Designing a minibinder against an abasic site processing protein

The target is the abasic site processing protein of Roseomonas mucosa.

Target sequence: MEGANDDDARSETIDTIASYKSAFAQRRCLIPVSAFYEWTGDKSPKTKWQFTLPGSEWFCFAGIWDRAETADGVVESYALTTLPPDPAFEKYHDRAPLVLERADYAAWLDSPSSAKALFTHPKRLPLQVELATV

Starting binder: MRSSLDPDEVTEEEAERAIAESPAVERVDLGNGTTLERLSNGNFLVRTPASRSGPVVIRFPDPDANLVVPPGSRFIFRIEIERER

This is the structural model for those sequences.
């Protein structure tokens, strides 16, 4: 994940920052994936790590989306919600994605207050990490 | 490898036929009467009631697209990349 990028929304400010507050209030989404990747290392080529959820072939990030009409047409965008990393994740990146358990999908979608509870008290699902062999 | 996810809007009758042919192995409650079911053939079925106040959006990072599921609609889709390795 990149620092000031268009596809990450930091949970600490998602409900107040101008870029994301309307989307968080009204346009939350689920982002289903089978895995995700992070890169580490000071020099190229960086080490690539694959993250999965043991016992599950798929899972969802908590996302928001937006749609804007521009001079060049309609632009759709999305961002995944990020958290400060827990100790298990911090060596891979300084932000962790908010990974939802299935029981929480409805709460993410229902309202801003039920969604906010999920990143205020995150469950920190036990991800498995493996070296990606590309 | 990334392949296109190709969601199909289906009728109620088509959804019931899909379930009859490939029974649900998992059901997830998305709230307000909306369900997400994983079928035994690997497809997902999402259904929203007409009474829901707004759509459910499922965002696919690959391909980079939104699936918008309006109230009273049903879609069948697949997550085609479960692991790249």
């Amino acid at each position: 994940m990149e620092g000031a990028n268009d596809d990450d929304a930091r949970s600490e400010t998602i409900d107040t920052i101008a870029s994301y507050k309307s989307a968080f209030a009204q346009r939350r989404c689920l982002i289903p994936v089978s895995a995700f990747y992070e890169w580490t290392g000071d020099k190229s080529p960086k080490t690539k790590w694959q993250f999965t959820l043991p016992g599950s072939e798929w899972f969802c990030f908590a996302g928001i989306w937006d749609r804007a009409e521009t001079a060049d047409g309609v632009v759709e965008s999305y961002a995944l919600t990020t958290l400060p990393p827990d100790p298990a994740f911090e060596k891979y990146h300084d932000r962790a994605p908010l990974v939802l358990e299935r029981a929480d999908y409805a709460a993410w979608l229902d309202s801003p207050s039920s969604a906010k509870a999920l990143f205020t008290h995150p469950k920190r699902l036990p991800l498995q990490v493996e070296l990606a062999t590309v | 490898m990334r392949s296109s996810l190709d969601p199909d809007e289906v009728t109620e009758e088509e959804a019931e036929r899909a379930i009859a042919e490939s029974p649900a192995v998992e059901r997830v409650d998305l709230g307000n009467g909306t369900t997400l079911e994983r079928l035994s053939n690997g497809n997902f079925l999402v259904r929203t009631p007409a009474s829901r106040s707004g759509p459910v959006v499922i965002r696919f990072p690959d391909p980079d697209a939104n699936l918008v599921v309006p109230p009273g609609s049903r879609f069948i889709f697949r997550i085609e990349i479960e692991r790249e390795r």

All structures and outcomes here are computed by prediction, and none is measured in the laboratory.

Trial 1 makes Phe44→Tyr and Val57→Gly in the starting binder, the first reference, and predicted binding is greatly reduced. Tyr44 still packs on target Trp58 and adds a hydrogen bond to it. Gly57 keeps a backbone hydrogen bond with target Leu30 but has no side chain to cover target Cys29 and Trp65. That lost packing is a plausible cause, though the substitutions are not tested separately.

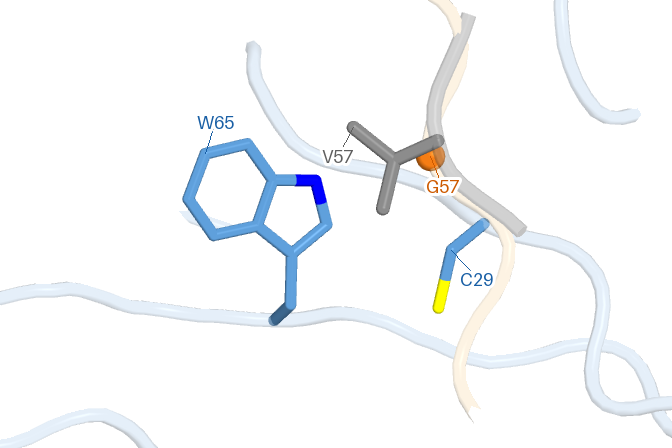
Binder Val57→Gly near target Cys29 and Trp65, with the old side chain gray, the new one orange and target residues blue. Here and below, any dashes link polar atoms that lie close in one sampled model; the description keeps to bonds found in a majority of the models.

Trial 2 combines Leu30→Phe with Phe60→His, for a large predicted loss. In the reference, binder Leu30 rests against target Leu30, Tyr105 and Leu109, and Phe60 against target Pro32. The variant cannot be placed reliably, so crowding by Phe30 and the polarity of His60 are only possible explanations.

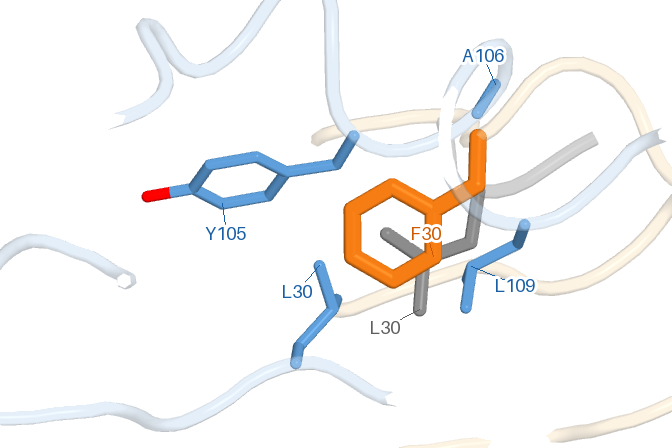
Binder Leu30→Phe overlaid on the reference pose, with target Leu30, Tyr105, Ala106 and Leu109.

Trial 3, Ile58→Ser with Asp64→Lys, sharply reduces predicted binding. Binder Ile58 packs on target Pro32, whereas Asp64 only grazes target Tyr78. Giving up a hydrophobic contact may be the costlier change, but the variant's placement is too uncertain to tell.

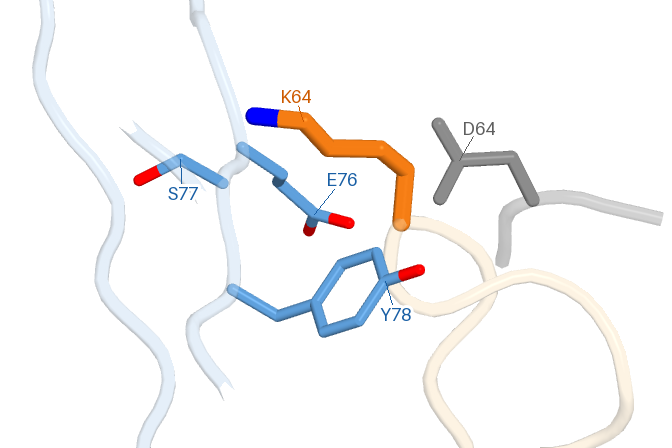
Binder Asp64→Lys overlaid on the reference pose, with target Glu76, Ser77 and Tyr78.

Trial 4 pairs Arg38→Leu with Phe60→Tyr and leaves predicted binding essentially unchanged. Binder position 38 trades a salt bridge with target Glu57 for a glancing contact with target Trp58, and position 60 leaves target Pro32. Binder Glu26 gains packing on the same tryptophan, perhaps compensating. The reference stays.

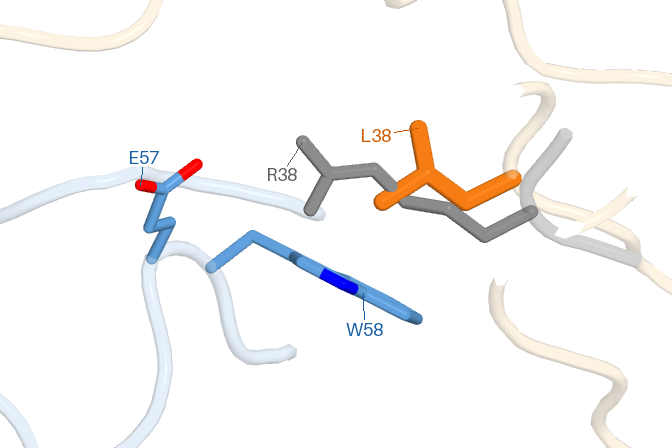
Binder Arg38→Leu beside target Glu57 and Trp58.

Trial 5 makes Arg38→Gln alone, and predicted binding is improved. The salt bridge with target Glu57 gives way to a hydrogen bond with target Trp58. A shorter, neutral amide may suit the edge of this hydrophobic patch better than a long, charged arginine. This variant becomes the reference.

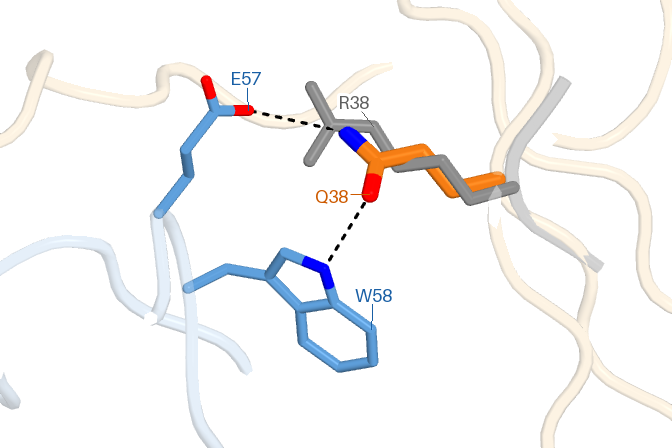
Binder Arg38→Gln beside target Glu57 and Trp58.

In trial 6, Arg85→Lys makes no appreciable difference to predicted binding. The binder's terminal arginine forms a salt bridge with target Glu130, while lysine finds no lasting partner. The bridge seems to contribute little, and Arg85 is retained.

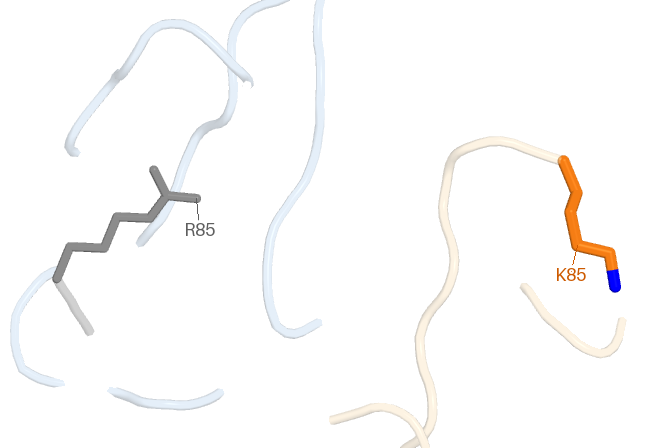
Binder Arg85→Lys, with the old binder overlaid on the new pose and no target residue near enough to show.

Trial 7, Glu26→Met, brings a large predicted loss. Methionine, on the binder's first strand, packs on target Trp58 and Arg102 but cannot keep glutamate's salt bridge to that arginine. Unlike the previous charge pair, this one appears important.

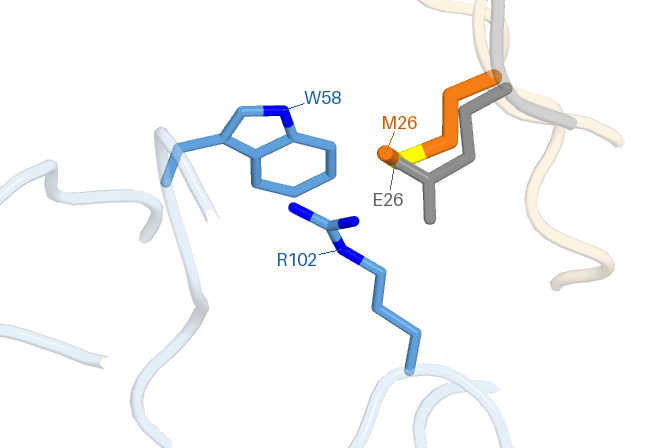
Binder Glu26→Met with target Trp58 and Arg102.

With Val57→Arg in trial 8, predicted binding holds level. Arginine preserves the packing on target Cys29 and Trp65, probably through its aliphatic stem, along with the backbone bond to target Leu30. An added salt bridge to target Glu76 brings no net benefit, so Val57 stays.

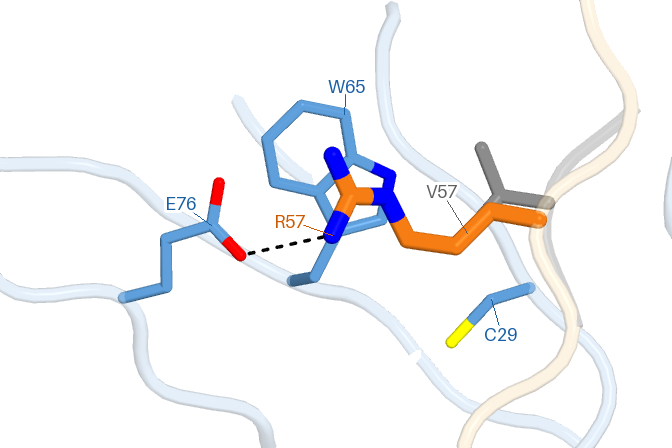
Binder Val57→Arg with target Cys29, Trp65 and Glu76.

Trial 9 introduces Pro61→Glu and Glu84→Ile, and predicted binding is reduced. Binder position 61 loses its packing on target Ile31 and merely brushes target Tyr78. Ile84 reaches target Trp39, where glutamate had no stable contact. The whole binder also shifts, making the cause hard to assign.

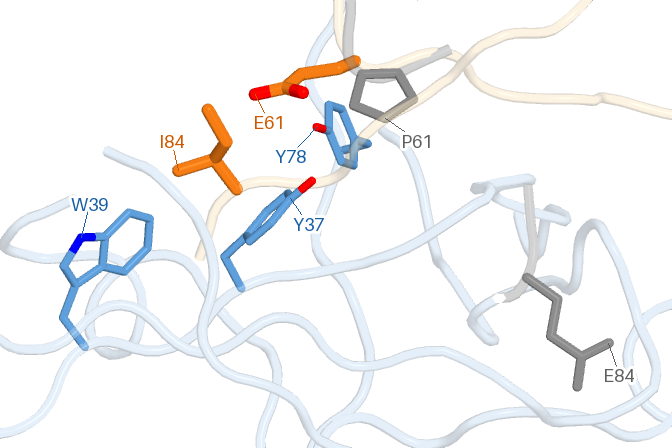
Binder Glu84→Ile and Pro61→Glu near target Tyr37, Trp39 and Tyr78, with the old binder overlaid on the new pose.

Trial 10, Ile58→Leu, yields a predicted gain. This side chain on the binder's fourth strand moves its packing from target Pro32 to target Leu30. As the binder repositions, its Arg59 forms a salt bridge with target Asp6, and its Asn66 packs against and hydrogen-bonds to target Tyr78. Moving the side-chain branch one carbon outward may allow a better fit. This is the new reference.

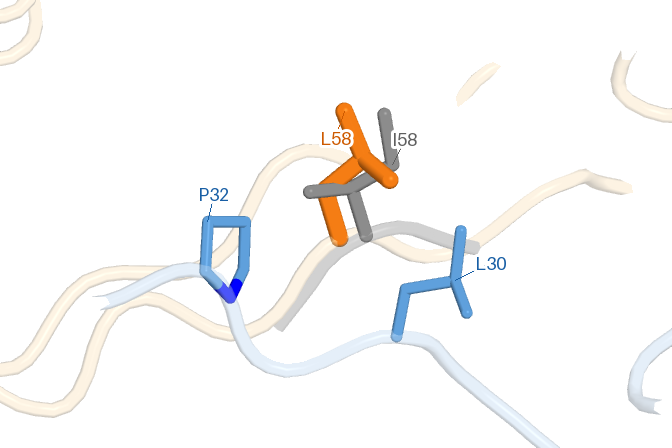
Binder Ile58→Leu with target Leu30 and Pro32.

Trial 11 makes Asp29→Trp, and predicted binding falls steeply. Both side chains only skim target Ala106, so the large ring buys no real packing. The binder shifts and its Asn66 loses the hydrogen bond to target Tyr78, though these contacts hardly explain so large a loss.

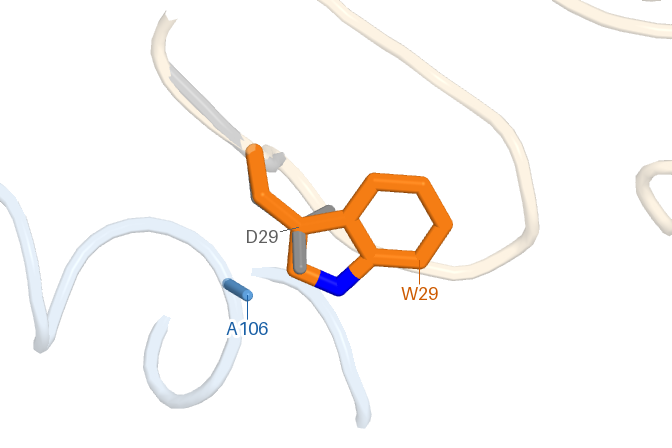
Binder Asp29→Trp beside target Ala106.

Trial 12, Leu58→Tyr, gives a large predicted loss. Leucine packs on target Leu30, but the tyrosine variant has no dependable modelled position. A rigid ring with a polar tip may not fit a space that accepts isoleucine and leucine.

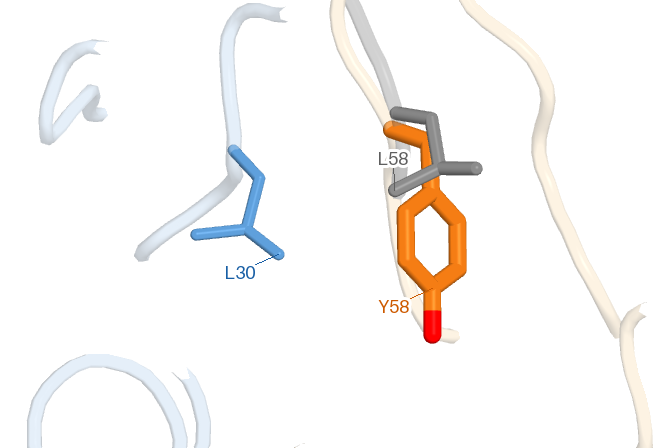
Binder Leu58→Tyr overlaid on the reference pose, with target Leu30.

In trial 13, Ile81→Gly and Arg83→Tyr together improve predicted binding. Binder position 81 exchanges packing on target Ser34 for backbone hydrogen bonds to it. Where Arg83 had no persistent contact, tyrosine packs on target Phe36, Phe61 and Leu80 and pairs its backbone with target Ala35 and Tyr37. Binder Glu80 and Glu82 also gain hydrogen bonds, although a few contacts elsewhere lapse. Glycine's flexibility may let the tail lie down while tyrosine anchors it, but neither is tested alone. Both enter the reference.

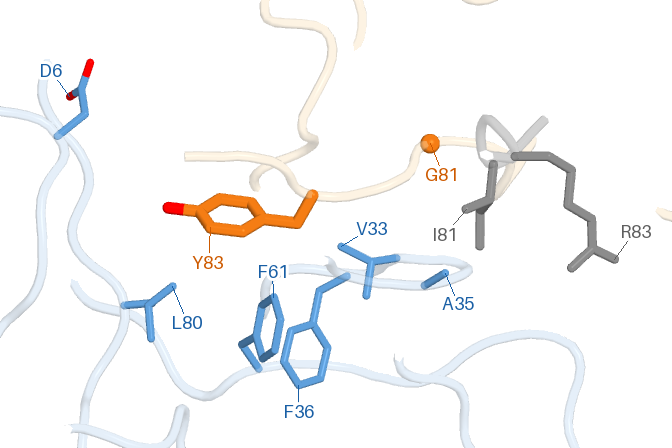
Binder Arg83→Tyr and Ile81→Gly with target Val33, Ala35, Phe36, Phe61 and Leu80, with the old binder overlaid on the new pose.

Trial 14, Asn32→Arg, leaves predicted binding about the same. Asparagine, in a binder loop, scarcely reaches target Asp110, while arginine forms a salt bridge and a hydrogen bond to its backbone. Binder Arg85 meanwhile loses a hydrogen bond to target His93, possibly offsetting these. Asn32 stays.

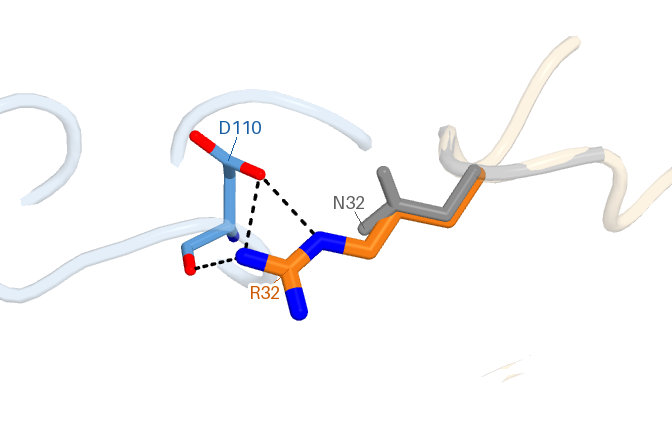
Binder Asn32→Arg beside target Asp110.

Trial 15 makes Glu26→Asp and Glu82→Gln, and predicted binding is greatly reduced. Asp26 keeps the salt bridge with target Arg102. Gln82 holds on to target Tyr37 but loses packing on target Ala35, and binder Glu80 loses its backbone bond to target Ser34. These modest differences do not account for the size of the loss or show which substitution causes it.

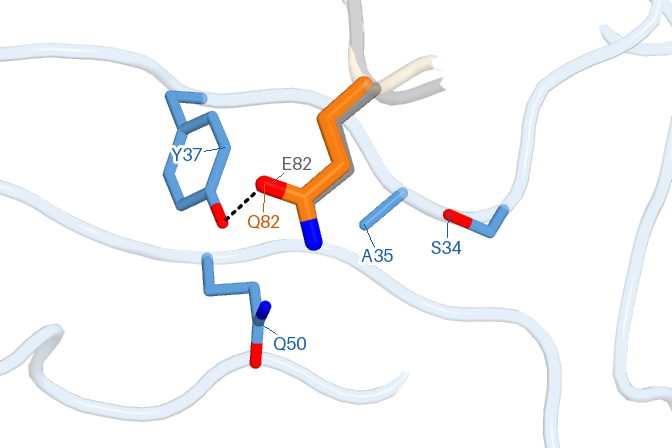
Binder Glu82→Gln with target Ser34, Ala35, Tyr37 and Gln50.

Trial 16 combines Arg59→Val and Arg85→Glu, with little change in predicted binding. Val59 keeps the backbone bond to target Leu30 and the packing on target Tyr78, while swapping target Ile31 for Cys29. Glu85 gives up arginine's salt bridge to target Glu38 and hydrogen bond to target His93. Neither arginine appears essential, but the reference keeps both.

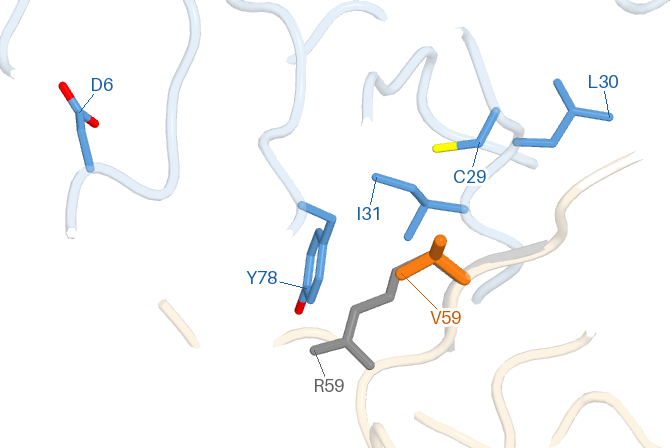
Binder Arg59→Val with target Asp6, Cys29, Leu30, Ile31 and Tyr78.

Trial 17 pairs Phe60→Tyr with Arg85→His, and the result is a predicted loss. Binder position 60 again leaves target Pro32. His85 replaces the salt bridge with hydrogen bonds to target Asp8, Tyr37 and Glu38, but binder Glu84 loses its packing on that tyrosine and its salt bridge with target Lys48. Since Tyr60 is tolerated in trial 4, a disturbed tail may contribute, though the effects cannot be separated.

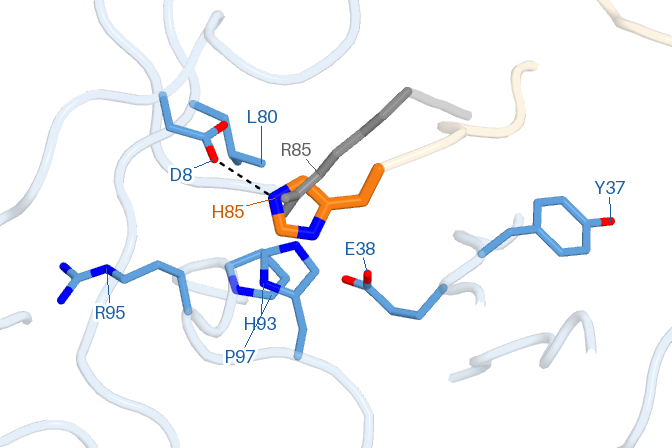
Binder Arg85→His with target Asp8, Tyr37, Glu38 and His93.

The best design is the reference from trial 13, carrying Arg38→Gln, Ile58→Leu, Ile81→Gly and Arg83→Tyr. Its predicted binding is greatly improved over the start, and its interface is modelled with confidence.

Final binder: MRSSLDPDEVTEEEAERAIAESPAVERVDLGNGTTLEQLSNGNFLVRTPASRSGPVVLRFPDPDANLVVPPGSRFIFRIEGEYER

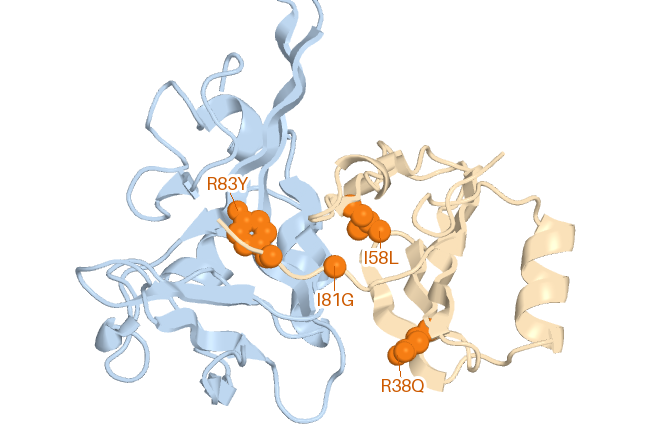
The final complex, with the target pale blue, the binder pale orange and side chains that differ from the start as orange spheres.

For this target, the predictions favor a binder strand whose positions 57 and 59 hydrogen-bond through the backbone to target Leu30. Binder position 57 appears to need a side chain that covers target Cys29 and Trp65, and position 58 does best with leucine against target Leu30 and Pro32. Hydrophobic binder residues Val28, Leu30, Leu36, Phe44, Phe60 and Ile79 cover the patch formed by target Pro32, Trp58 and Tyr105. Beside it, the predictions favor glutamate at binder position 26, facing target Arg102, and glutamine at 38. In the binder's tail, they favor Gly81 together with Tyr83, with the backbone running along target Ser34 to Tyr37 and the ring against target Phe36, Phe61 and Leu80.

The predictions argue against methionine at binder position 26, tryptophan at 29 and tyrosine at 58. Glycine at 57 and serine at 58 are also suspect, though each appears only alongside another substitution. New salt bridges from binder positions 32 and 57 bring no predicted gain, so an extra contact is not in itself a reason to keep a change.